# Designing a minibinder for a Nonomuraea anti-sigma factor antagonist

The target is an anti-sigma factor antagonist from Nonomuraea.

Target sequence: MHAPFAITSEYFGDTAVISLIGELDTTRCPQLDEALGASLSGGRIHLVVDTAELTFCDSMGLRTFLDYVERARQAGGWLRMAGVRGVLRRLLDVTGVSAVVPIDPDVPTALRARLPGGDALGL

Starting binder sequence: SKSLLELVKDLLDSVEGPIDNISYPFKENGGSEEVEEEFEKLEEKVEEFIEKNKDKIEEVIKKNQ

Here is the predicted structure of the unmutated complex.
């Protein structure tokens, strides 16, 4: 309740950029689940989770990312993370999450991975 | 692969407490003695998980070669 958290979504064809701002804890994971789930059900099978403004992520947050890695794959797409730095990067490395979730330095880089052999414009 | 994803999920289950201790935002960007101590605890638990699950981990690695 006391920690701020916000999600913004931006759509580029079959790709959603879900930006996380503030502190993602167990009480906020339903909001993340709703945003990622709505993106997939709306046909956005490529999910870019932008963590550049994320200041906290607990184990439930990490589990939510892994759940959506699998769900995006089942839909024929993927989930990637962008803007991962500092303590979060170390946490992902130590836990092995970075072995199953591709990490890009920024959103533009992640967006270039939207289609095998193609660009984000649906080629 | 699916089996690697499952292994990572199992690891997360075993280290839930240490992860939640590290993620506190006032200690973000490291350098604090408290964050390093919590990472040492997490790394110890990860090592314990790896040793306990050594055969399963070797099987996953073998399948990905």
């Amino acid at each position: 309740m006391h920690a701020p958290f916000a999600i913004t979504s931006e759509y580029f064809g079959d790709t959603a950029v879900i930006s996380l701002i503030g502190e993602l804890d167990t009480t906020r994971c339903p909001q993340l689940d709703e945003a990622l789930g709505a993106s997939l059900s709306g046909g956005r099978i490529h999910l870019v989770v932008d963590t550049a403004e994320l200041t906290f992520c607990d184990s439930m947050g990490l589990r939510t990312f892994l759940d959506y890695v699998e769900r995006a794959r089942q839909a024929g797409g993927w989930l990637r993370m962008a803007g991962v730095r500092g303590v979060l990067r170390r946490l992902l490395d130590v836990t092995g999450v970075s072995a199953v979730v591709p990490i890009d330095p920024d959103v533009p880089t992640a967006l270039r991975a939207r289609l095998p052999g193609g660009d984000a414009l649906g080629l | 692969s699916k089996s690697l994803l499952e292994l990572v999920k199992d690891l997360l289950d075993s280290v839930e407490g240490p992860i939640d201790n590290i993620s506190y935002p006032f200690k973000e960007n490291g350098g604090s003695e408290e964050v390093e101590e919590e990472f040492e605890k997490l790394e110890e638990k990860v090592e314990e998980f790896i040793e306990k699950n050594k055969d399963k981990i070797e099987e996953v690695i073998k399948k990905n070669q």

None of these binders has been made or tested, so every structure and binding effect is a prediction.

## The first helix and its neighbours

Q: Round 1 makes the mutation L12V in the binder's first helix. What does a shorter side chain do?

A: It is predicted to improve binding. Leu12 rests against target Leu62, Leu66, Thr95 and Val97, whereas Val12 only grazes them, so leucine may have been crowding the site. This design becomes the parent sequence, on which later mutations are made and judged.

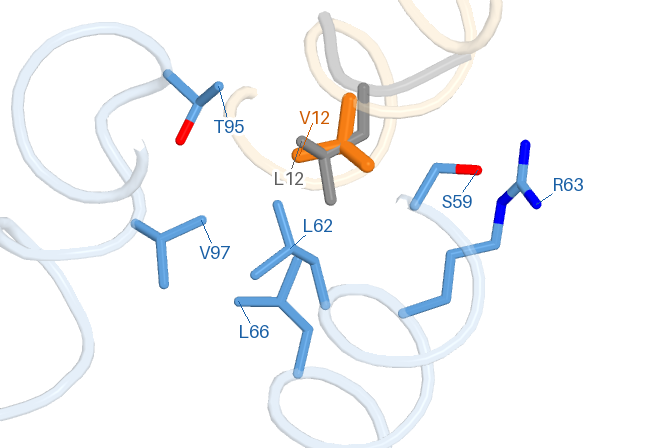
L12V, with the old side chain gray, the new one orange, and target residues including Leu62, Leu66, Thr95 and Val97 blue. Here and below, any dashes link polar atoms that lie close in one sampled model; some don't hold up in repeat predictions, and the text doesn't count them.

Q: How does K27L+E43K, one mutation in each helix, fare in round 2?

A: It ranks about the same, so the parent sequence stays. Leu27 sits more firmly against target Thr55, while Lys43 replaces a salt bridge to target Arg90 with a like-charge pairing. The effects may cancel, or both may be small.

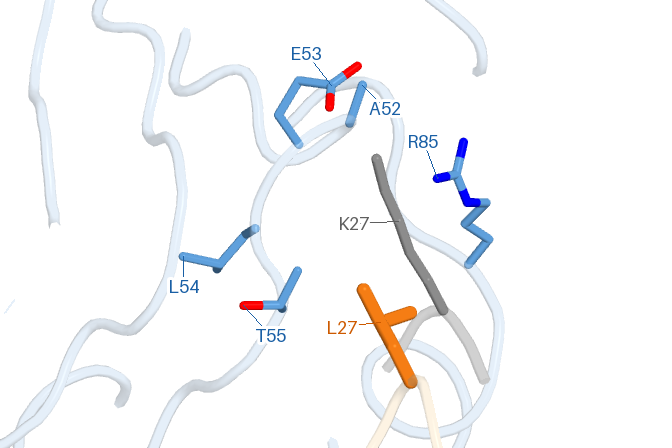
K27L beside target Glu53, Leu54, Thr55 and Arg85.

Q: What about the conservative pair F26Y+K27R in round 3?

A: Predicted affinity hardly moves, and neither is kept. Arg27 gains a salt bridge to target Glu23 and contact with Phe56. Tyr26 retains target Val87 but loses Phe26's other contacts, including a backbone hydrogen bond to Thr55, possibly offsetting that gain.

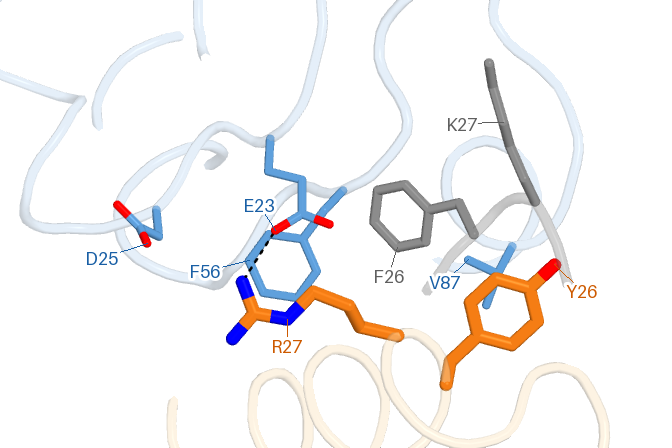
F26Y+K27R with target Glu23, Asp25, Phe56 and Val87, the old binder overlaid on the new pose.

Q: Round 4 puts a ring near the binder's N-terminus with L5Y. Does it matter?

A: The ranking is essentially unchanged, and leucine stays. Tyr5 keeps contact with target Leu66 and Glu70 but gives up Val69 and Val100, suggesting some tolerance here.

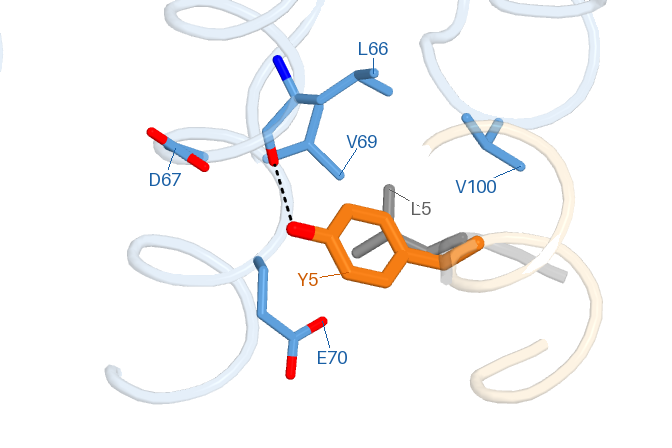
L5Y near target Leu66, Val69, Glu70 and Val100.

## Around target Thr95

Q: What happens with L11H in round 5?

A: The binder is far less likely to bind, by the model, and the mutation is dropped. Both side chains lie against target Thr95, so contacts alone don't explain it. Partly burying a polar ring may be costly.

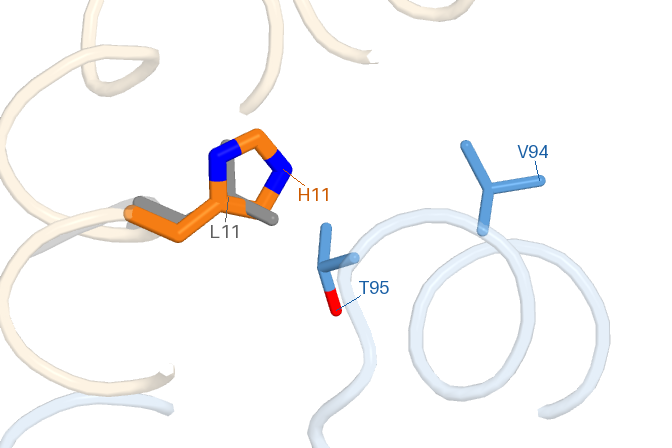
L11H beside target Val94 and Thr95.

Q: And L11M, in round 6?

A: It ranks level with the parent sequence, which stands. Methionine preserves the contact with target Thr95, plausibly serving as a flexible, nonpolar substitute for leucine.

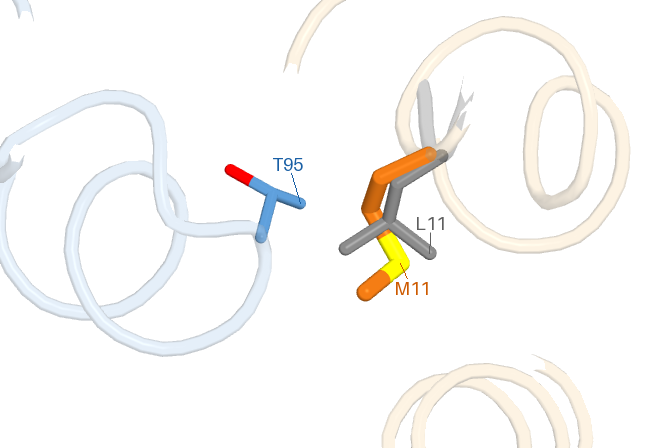
L11M beside target Thr95.

Q: Round 7 adds one ring and removes another with L11F+Y24A. What follows?

A: Predicted affinity is lower, so both are discarded. Phe11 still meets target Thr95, and binder position 24 merely trades a faint contact with target Thr55 for one with Phe56. Binder Glu43 also loses target Val94. Neither mutation can be blamed alone.

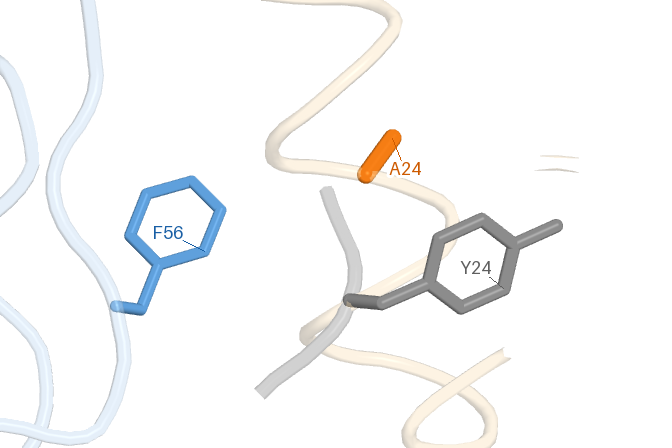
Y24A near target Phe56, the old binder overlaid on the new pose.

Q: What does trimming two side chains, L11A+D13S, do in round 8?

A: It has little predicted effect and is not adopted. Ala11 only brushes target Thr95, and Ser13 loses Asp13's salt bridge to target Arg63. Neither interaction seems essential, though closer contact between binder Val12 and target Leu66 may compensate.

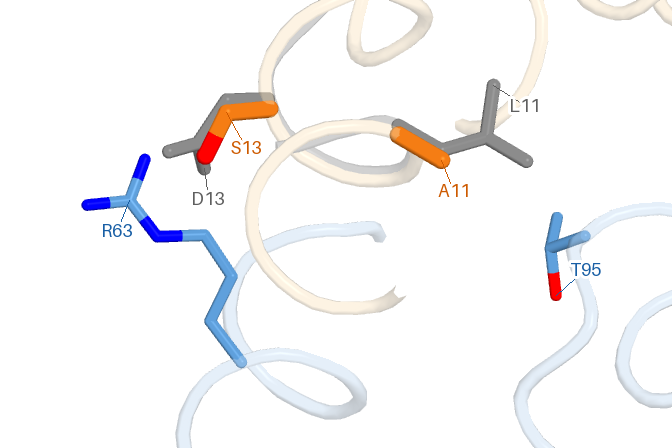
L11A+D13S with target Arg63 and Thr95.

Q: Does the different branching of L11I matter in round 9?

A: The design ranks about the same, and Leu11 remains. Isoleucine also leans on target Thr95. Together, the variants suggest that this position accepts nonpolar side chains without rings.

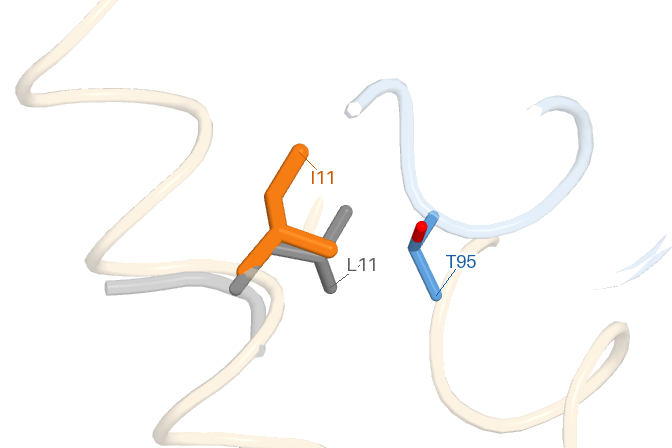
L11I beside target Thr95.

## Along the target's Ser59 to Glu70 helix

Q: Round 10 tries V8L+K27Q. How does it compare?

A: The pair is predicted to impair binding and is left behind. Although larger than valine, Leu8 loses target Leu66 and Val97, perhaps because it fits less well. Gln27 has no lasting contact, where lysine had only a faint one, and the two effects cannot be separated.

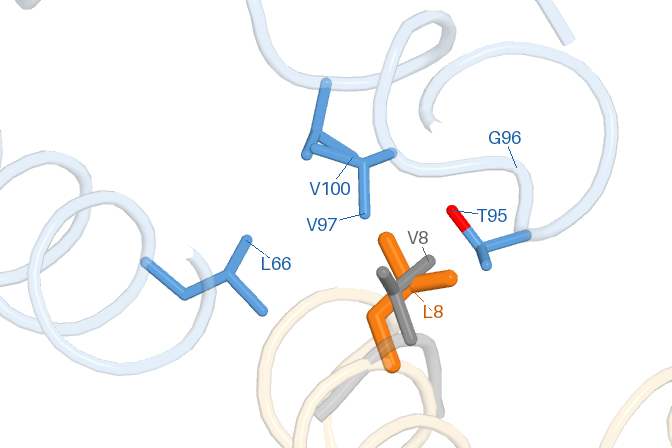
V8L among target Leu66, Gly96, Val97 and Val100.

Q: What comes of D20S+V35I in round 11?

A: Predicted affinity is similar, and the parent sequence holds. Replacing Asp20 removes hydrogen bonds to target Ser59, but also a likely repulsion from target Asp58. In the second helix, Ile35 settles against target Val87. Gains and losses may balance.

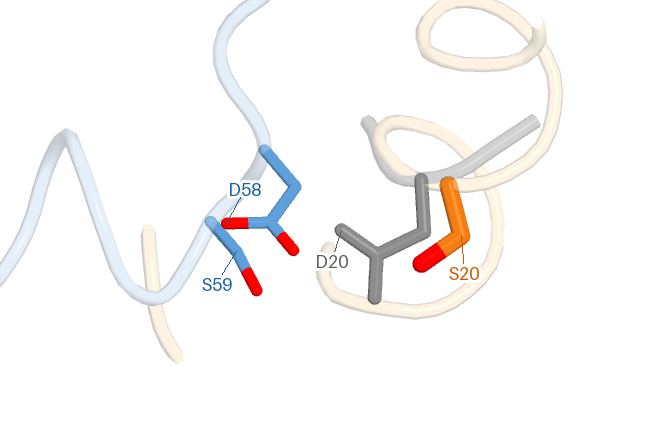
D20S beside target Asp58 and Ser59.

Q: Round 12 makes E16W+I19Q in the first helix. What is the result?

A: It ranks worse and is rejected. Ile19 had nestled among target Asp58, Ser59, Leu62, Leu91 and Thr95, but polar Gln19 holds none of them. Trp16 takes over much of that patch, yet Glu16's salt bridge to target Arg63 and Asp20's hydrogen bonds to target Ser59 disappear. Covering similar surface apparently does not replace the original arrangement.

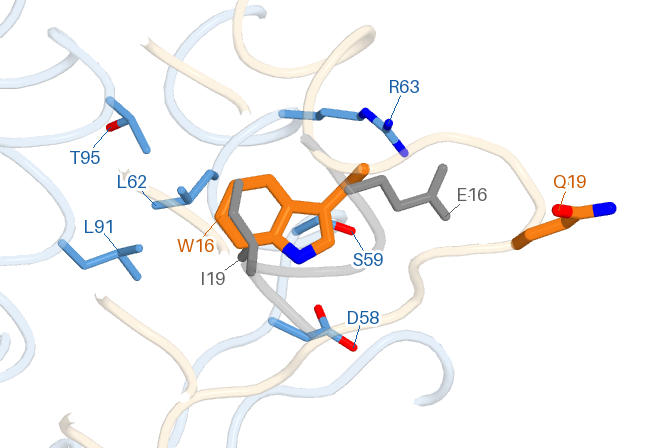
E16W+I19Q with target Ser59, Leu62, Arg63, Leu91 and Thr95.

Q: What if two lysines are replaced, as K9F+K27E in round 13?

A: By the model, binding is about as likely as before, so neither carries forward. Phe9 exchanges a salt bridge to target Asp67 for broader contact across Arg63, Leu66 and Asp67, perhaps an even trade. Glu27 finds no stable partner.

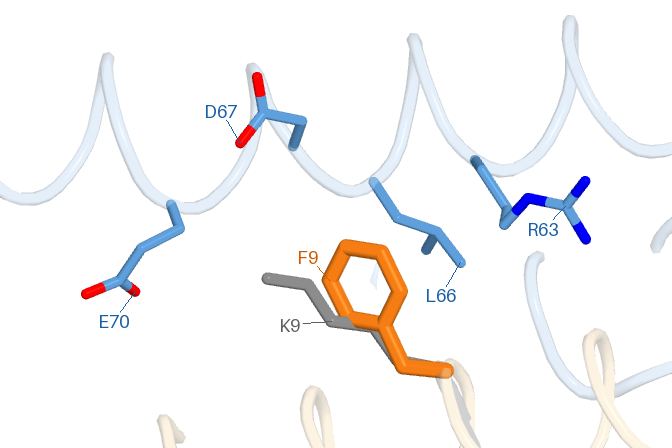
K9F near target Arg63, Leu66, Asp67 and Glu70.

Q: Round 14 shortens two isoleucines with I19V+I22S. How does the design respond?

A: Predicted affinity is much lower, and both isoleucines stay. Val19 loses Ile19's hold on the target, and binder Asp20 again loses its hydrogen bonds to target Ser59. Ile22 had only light target contacts, but might support the binder's own fold, so either mutation could contribute.

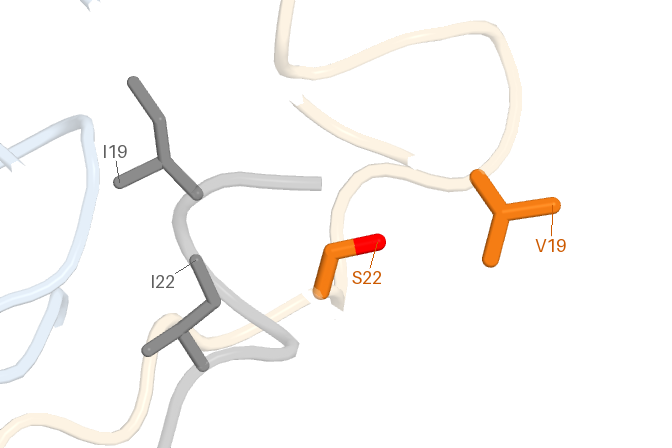
I19V+I22S, the old binder overlaid on the new pose, with no target residue close enough to draw.

## The surface from target Phe56 to Val94

Q: What does L4P+S23M do in round 15?

A: It ranks better and becomes the parent sequence. Ser23 only skimmed target Phe56, whereas Met23 reaches across Phe56, Val87 and Leu91. Binder Tyr24 also gains a hydrogen bond to target Asp58. Pro4, near the helix start where proline is often tolerated, loosens contact with target Val100. Filling the hydrophobic patch is a plausible explanation, though neither mutation is tried alone.

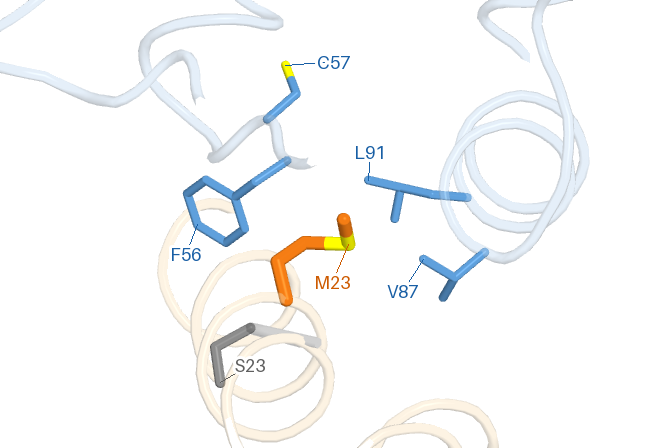
S23M among target Phe56, Cys57, Val87 and Leu91.

Q: Round 16 alters the second helix with E36G+L42Q. What is predicted?

A: The pair is predicted to impair binding severely and is dropped. Gly36 loses the salt bridge to target Arg90, although binder Glu43 picks one up. Gln42 loses Leu42's contact with target Val94, and binder Phe39 lets go of that valine too. Lost hydrophobic contact and glycine's tendency to weaken helices could both matter.

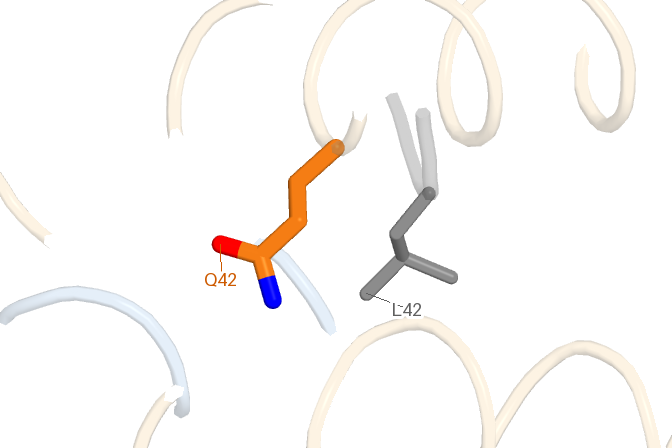
L42Q, the old binder overlaid on the new pose, with no target residue close enough to draw.

Q: How does K9I+K27R fare in round 17?

A: Predicted affinity is higher, and both are kept. Ile9 retains contact with target Leu66 while giving up the salt bridge to Asp67. Arg27 pairs with target Glu23 and lies against Phe56, as Lys27 does in the parent sequence. The contacts offer no clear explanation. Isoleucine may better suit a leucine neighbour, or arginine's flat tip an aromatic one, though K27R brought no net gain alongside F26Y.

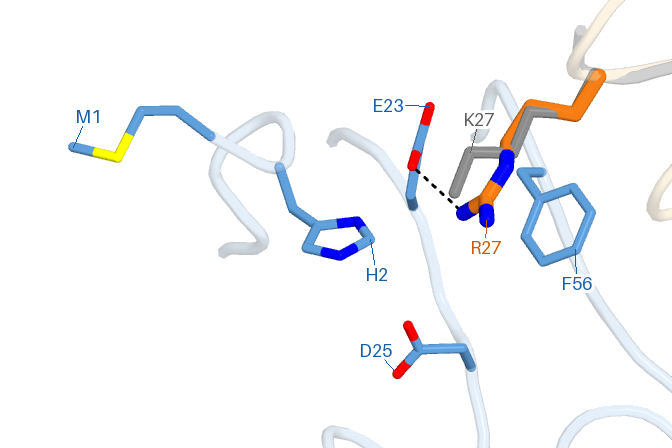
K27R near target Glu23, Asp25 and Phe56.

## The whole interface

The best design carries L4P+K9I+L12V+S23M+K27R and ranks far better than the starting binder, with a confidently predicted interface.

Final binder sequence: SKSPLELVIDLVDSVEGPIDNIMYPFRENGGSEEVEEEFEKLEEKVEEFIEKNKDKIEEVIKKNQ

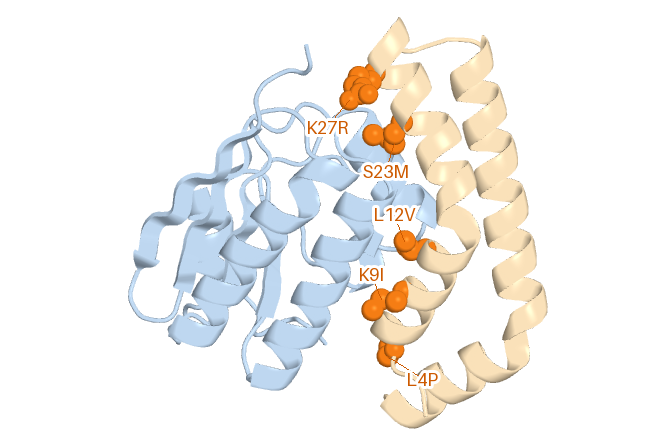
The final complex, with the target pale blue, the binder pale orange, and side chains that differ from the start as orange spheres.

The predictions favor nonpolar side chains of well-matched size along the binder's first helix. Val8, Ile9 and Val12 cover the target surface around Leu62, Leu66, Val97 and Val100, and only at position 12 does a single mutation show that smaller is better. Position 11 accepts leucine, methionine or isoleucine against target Thr95. Further along, the favored design keeps Ile19 against target Ser59 and Leu91 and extends Met23 toward target Phe56 and Val87. From the second helix, Phe39 and Leu42 cover target Val94.

Polar contacts surround this core: binder Arg27 with target Glu23, binder Glu36 with target Arg90, and binder Tyr24 with target Asp58. Those made by binder Lys9, Asp13, Asp20 and Glu43 appear more negotiable.

The predictions argue against histidine at position 11 and, on the evidence of paired mutations, against phenylalanine there, a larger residue at 8, smaller or polar replacements for Ile19 and Ile22, and glycine at 36 together with a polar residue at 42.